Fitting an antibody to a charged loop on a Nocardia protein

A protein surface that mixes exposed charges with small nonpolar patches poses two problems at once. Charged groups give up water when they are covered and need polar partners in return, while the nonpolar patches need side chains of matching shape. The site studied here, on a DUF6968 family protein from Nocardia, was of this kind: an arginine-bearing loop beside a strand glutamate. The binder was an antibody Fv, with each chain numbered sequentially. All structures and binding outcomes were predictions, with no experiment behind them.

The target sequence was: MNAREFGPPLGTRTVATASGSVDVTIGRPRQDSARPRIYLCPYRIGDRADAYAEGIDQVHALMSAIHSVSAILKIPRDWPGN

The starting design was: VH: EVKLEESGGGLVQAGGSMKLSCVASGFTFSDYYFNWVRQSPEKGLEWVAEILRKRLGYATHYAESVKGRFSISRDDSRSTVYLQMNNLRAEDTGIYYCTREPPDIPEGMDYWGQGTSVTVSS VL: DIVLTQSPASLAVSPGQRATISCRPSESVKVEKNNILNWFQQKPGQPPKLLIYAASELESGVPARFTGSGSGTDFSLNIHPMEEDDIAMYFCQQQVQYPLTFGGGTKLEIK

At the start, target R37 formed salt bridges with heavy E50 and E101 and lay against light Y98 and L100. Heavy Y33 hydrogen-bonded to target R35, and heavy R53 paired with target E54. The first light-chain loop, CDR-L1, covered target S33, A34 and P36. Each round made one or more swaps in the working design, the best one so far.

Round 1 made the swap light E32F, following which the antibody was predicted to bind far more weakly. The glutamate had rested against target S33, and with phenylalanine the complex could not be modelled reliably. A bulky ring may have suited this polar spot poorly, although so modest an original contact hardly explained the size of the loss.

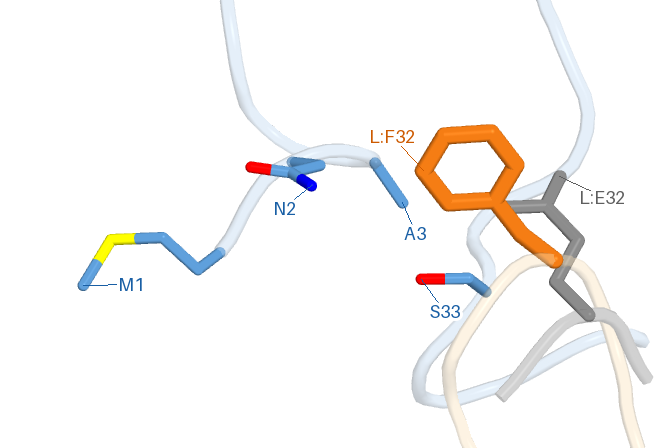
Light E32F is shown near target M1, N2, A3 and S33, with the old side chain gray, the new one orange and target residues blue. Dashes in these pictures mark polar contacts in a single prediction; the description keeps to bonds found in a majority of the models.

Round 2 tried heavy A59W with light V31T/E32Q, and the modelled variant seemed a far weaker binder. Heavy A59 had touched target I56, light V31 had covered target S33 and P36, and light E32 had met S33. No dependable arrangement emerged, so added bulk, added polarity and lost charge could not be told apart as causes.

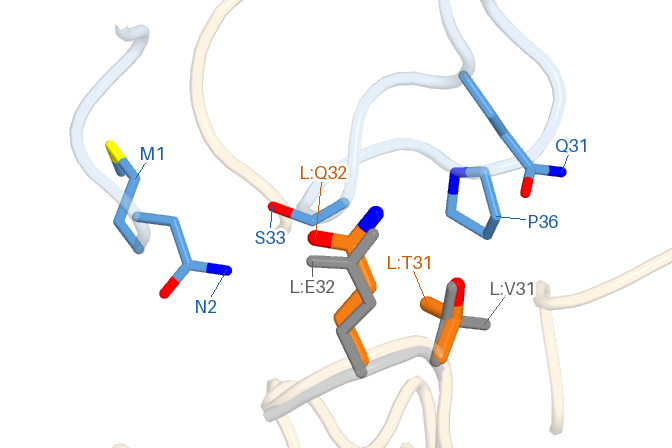
Light V31T/E32Q is shown with target M1, N2, Q31, S33 and P36.

Round 3 compared heavy P103A with the working design, and the prediction came out better. This CDR-H3 proline had made no lasting contact, whereas the alanine hydrogen-bonded to target R35 through its backbone. Proline restricts backbone shape, so removing it plausibly let the loop adjust to the arginine. Heavy R55 also gained a salt bridge to target E54, while light Q95 lost a backbone hydrogen bond to target R37. The swap was carried forward.

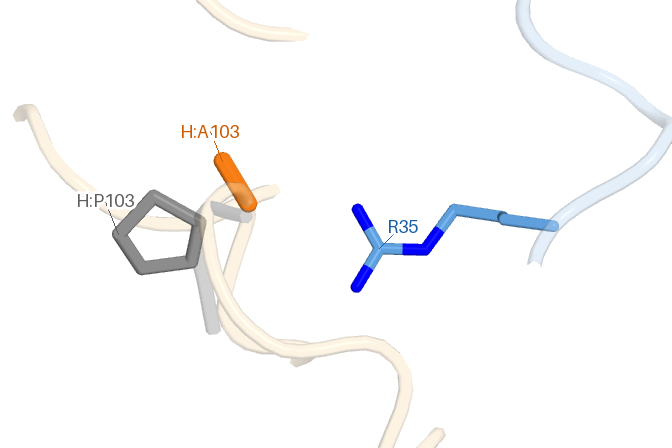
Heavy P103A is shown beside target R35.

In round 4, heavy R55I/E101W with light K33F gave a poorer predicted binder than the working design. Heavy R55 had paired with target E54, which isoleucine only grazed. Heavy E101 had bridged both target R35 and R37, and tryptophan lay against them without offering a charge. Light position 33 stayed out of contact. The lost ion pairs were the likely cost, which new hydrogen bonds from heavy Y33 and light Q95 did not repay.

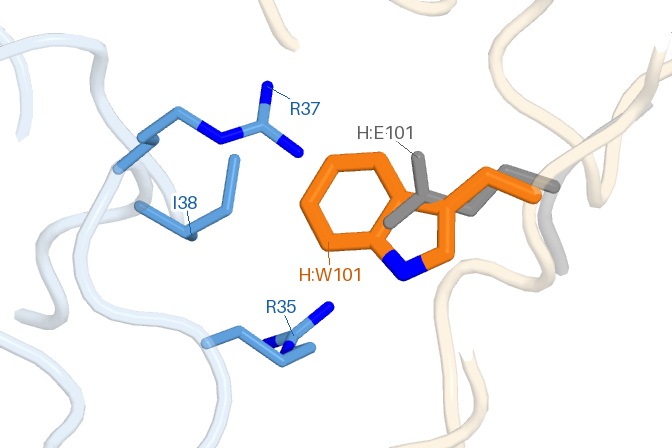
Heavy E101W is shown with target R35, R37 and I38.

Following heavy E50P/L52F with light V31G in round 5, predicted binding was far weaker, and the antibody could not be placed with any certainty. Proline removed the heavy E50 carboxylate that paired with target R37, and glycine removed the light-chain cover over target S33 and P36. Phenylalanine enlarged a residue that had only skimmed target I38 and I56. Any of these could have done the damage.

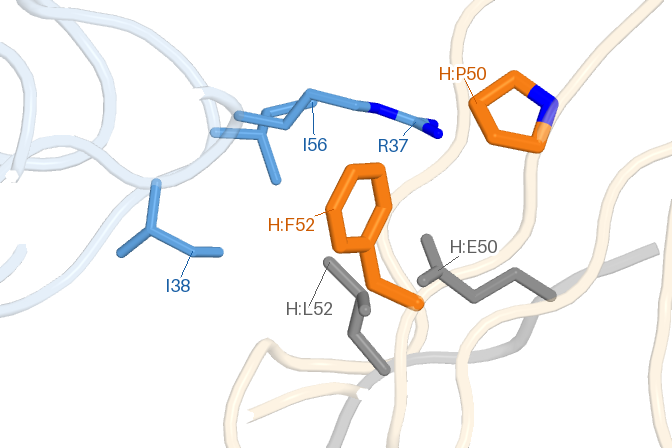
Heavy E50P/L52F is shown with target R37, I38 and I56.

The round 6 variant, heavy D104Y with light Y98V, also appeared far weaker in the model, with no trustworthy binding geometry. Heavy D104 had sat near the like charge of target E54, so replacing it might have relieved repulsion. Light Y98, however, had both covered and hydrogen-bonded to target R37, and valine has neither its reach nor its hydroxyl. Any benefit at heavy 104 stayed hidden.

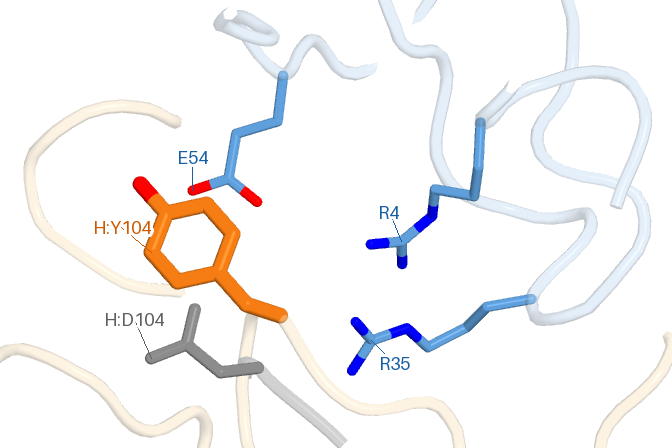
Heavy D104Y is shown with target R4, R35 and E54.

Round 7 set light Y98V/L100E against the working design, and the computed result was worse. Both CDR-L3 residues had lain against target R37. Valine lost that contact, the glutamate only brushed the arginine, and light V96 slipped off target P36. An acid placed near an arginine was thus no guarantee of a salt bridge.

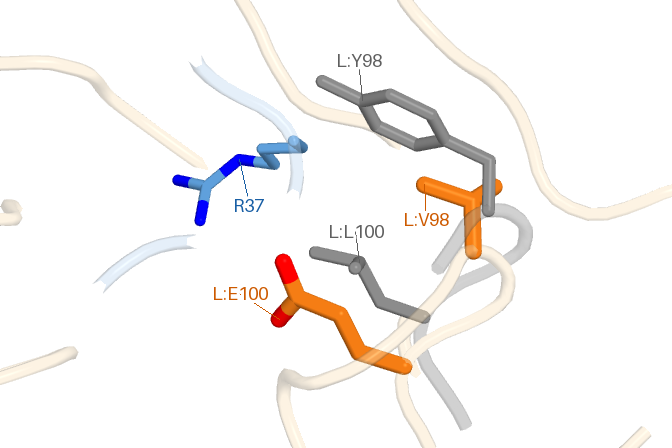
Light Y98V/L100E is shown around target R37.

Relative to the working design, light E32L/L100R in round 8 made a far poorer predicted binder, whose position on the target remained unresolved. The swaps removed the acid beside target S33 and put a positive charge where leucine had touched target R37. Repulsion between arginines was plausible, but every variant lacking light E32 had fared badly, so either swap could have been responsible.

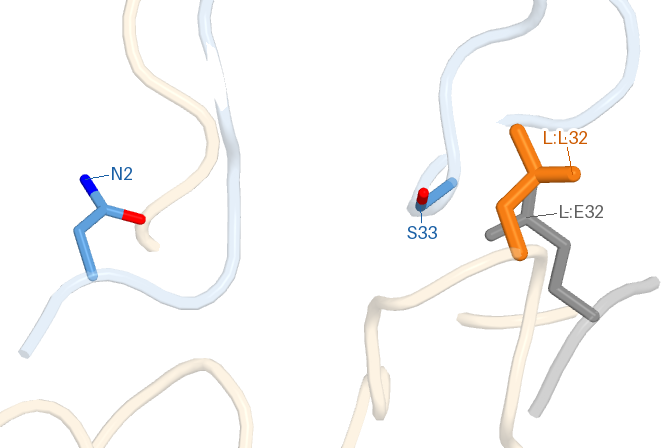
Light E32L is shown near target N2 and S33.

Following heavy L56G with light Y98S in round 9, the antibody was again expected to bind far more weakly, and no convincing complex formed. The leucine had covered target E54 and G55, and the tyrosine had held target R37. Shrinking both probably left too little surface to meet the target.

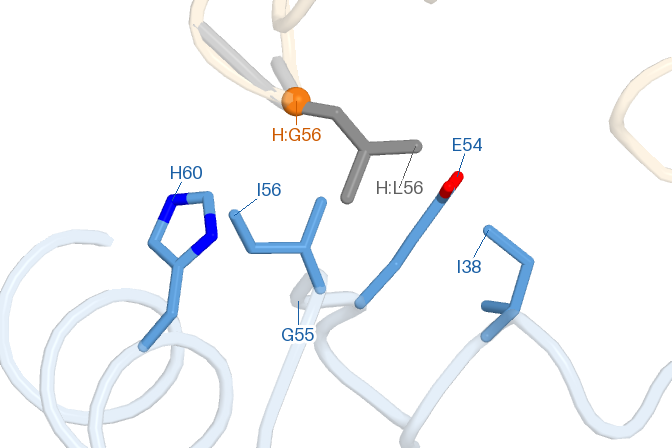
Heavy L56G, laid onto the earlier design's pose, is shown with target I38, E54, G55, I56 and H60.

Round 10 combined heavy L56I with light V31F/Q95D, and the modelled variant seemed a stronger binder. Isoleucine kept the contacts with target E54 and G55 and added H60. Phenylalanine kept target S33 and P36 and reached Q31. Aspartate, like the glutamine before it, only skirted target P36 and R37. Elsewhere, heavy L52 settled against target I38 and light E32 left target S33. Broader nonpolar coverage was a reasonable explanation, though no single swap could be credited. All three were kept.

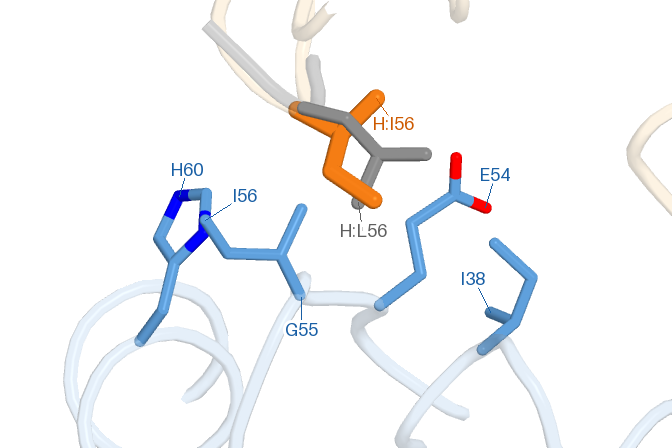
Heavy L56I is shown with target I38, E54, G55, I56 and H60.

Round 11 compared heavy A59I plus light E57N with the new working design, and the prediction was better. Alanine in this CDR-H2 position had by now been scarcely touching target I56, whereas isoleucine fitted against both I56 and H60. Heavy L52 gave up its contact with target I38. Light position 57 was away from the target before and after, which pointed to the isoleucine without proving it responsible. Both swaps were carried forward.

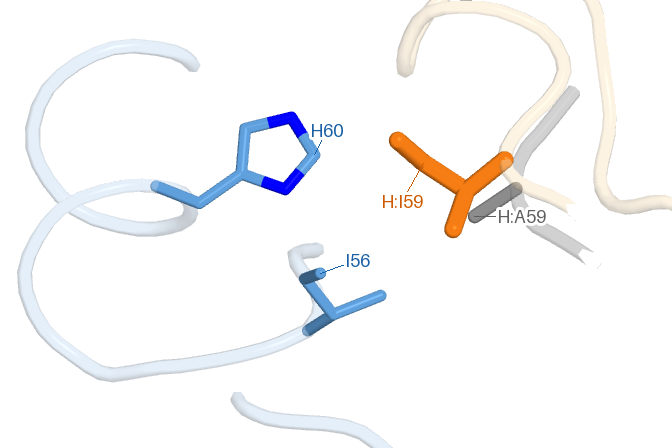
Heavy A59I is shown with target I56 and H60.

In round 12, heavy P106A with light I36F made a far poorer predicted binder. Heavy 106 still touched target A34 and R35, and light 36 still touched target A34 and P36. Nearby, however, light N34 lost a hydrogen bond and close contact with target S33, perhaps because the larger ring crowded CDR-L1. Heavy I56 also lost a backbone hydrogen bond to target H60, while heavy I105 gained one to target R35.

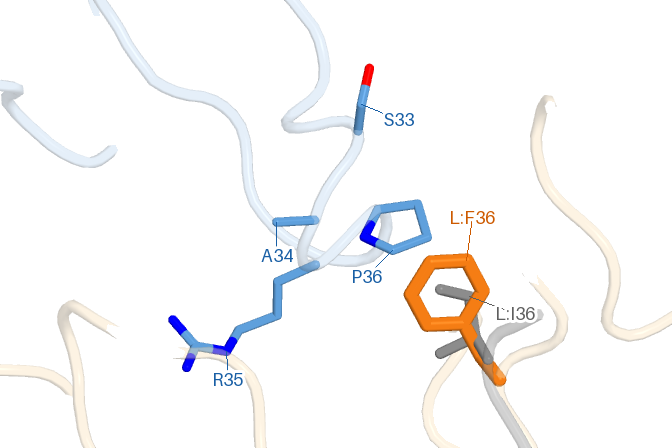
Light I36F is shown with target S33, A34, R35 and P36.

Following heavy I105Q/P106A in round 13, predicted binding was about as strong as before, and the working design stayed. Glutamine made glancing contact with target M1 and R35, where isoleucine had made none that lasted. Alanine retained the proline's contacts with target A34 and R35. Its tolerance here shifted suspicion for the previous loss toward light I36F.

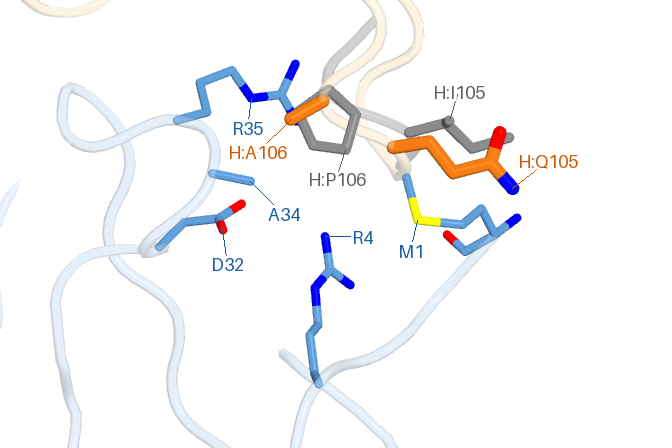
Heavy I105Q/P106A is shown with target M1, R4, D32, A34 and R35.

The round 14 variant, heavy E50D, seemed no different as a binder when modelled. The shorter acid kept the salt bridge to target R37, and light D95 gained a backbone hydrogen bond to the same arginine. Charge apparently mattered more here than exact length. The swap was not kept.

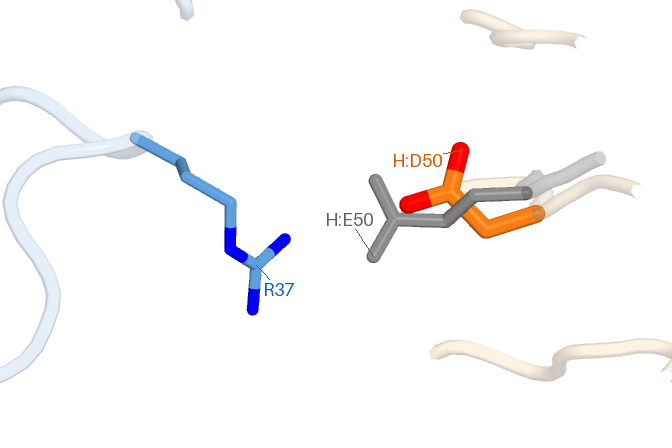
Heavy E50D is shown beside target R37.

Round 15 set heavy R53Y with light I36F against the working design, and the computed result was worse. Tyrosine lay against target E54 and hydrogen-bonded to it, but the salt bridge was gone. Heavy Y33 also lost its contacts with target I38 and E54, although heavy I56 picked up I38 and G55. The phenylalanine again touched target A34 and P36. Either the lost charge or the added ring could have accounted for the decline.

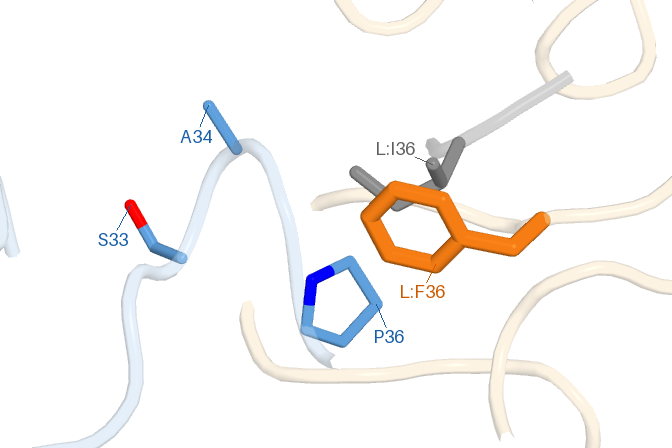
Light I36F is shown with target S33, A34 and P36.

Relative to the working design, heavy P106V in round 16 gave a roughly equivalent predicted binder and was not kept. Valine met target A34 and R35 as proline and alanine had, suggesting that several small nonpolar side chains could serve. The backbone hydrogen bond from heavy I56 to target H60 disappeared at no evident cost.

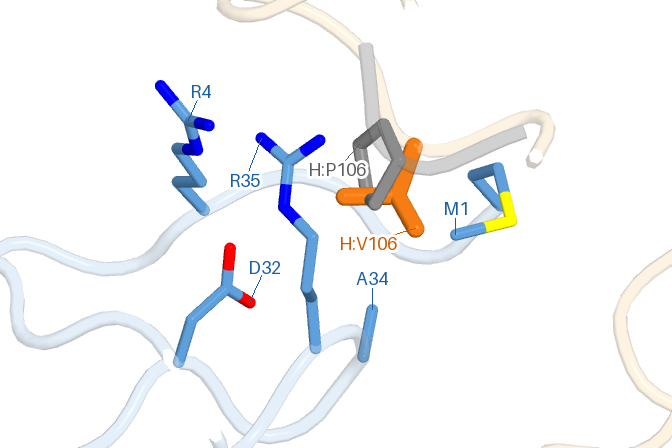
Heavy P106V is shown with target M1, R4, D32, A34 and R35.

The best design overall came from round 11 and carried heavy L56I/A59I/P103A with light V31F/E57N/Q95D. It was predicted to bind far better than the start, with moderate confidence in the modelled interface.

Its sequence was: VH: EVKLEESGGGLVQAGGSMKLSCVASGFTFSDYYFNWVRQSPEKGLEWVAEILRKRIGYITHYAESVKGRFSISRDDSRSTVYLQMNNLRAEDTGIYYCTREPADIPEGMDYWGQGTSVTVSS VL: DIVLTQSPASLAVSPGQRATISCRPSESVKFEKNNILNWFQQKPGQPPKLLIYAASNLESGVPARFTGSGSGTDFSLNIHPMEEDDIAMYFCQQDVQYPLTFGGGTKLEIK

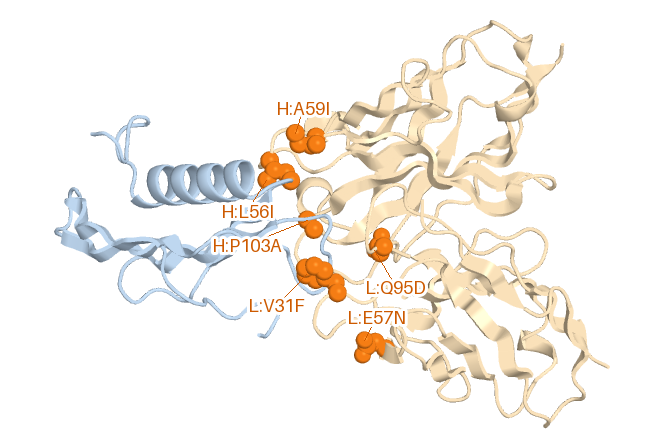
The whole final complex is shown with the target pale blue, the binder pale orange and the side chains that differ from the start as orange spheres.

The predictions favored a binder that answered the target's charges directly. Target R37 was best met by an acid of either length at heavy 50, glutamate at heavy 101 and tyrosine at light 98. Target R35 shared that glutamate and took backbone hydrogen bonds from CDR-H3, where alanine outdid proline at heavy 103. Target E54 was served by arginines at heavy 53 and 55, along with heavy Y33.

Around these polar contacts, the favored design placed isoleucines at heavy 56 and 59 against the patch formed by target E54, I56 and H60. Light F31, E32, N34 and I36 covered the loop from target Q31 to P36, and a small nonpolar residue sufficed at heavy 106. The predictions argued against replacing light E32 and, less firmly because the swaps came in groups, against neutralizing salt-bridge partners, shrinking light Y98, charging light 100 or putting a ring at light 36.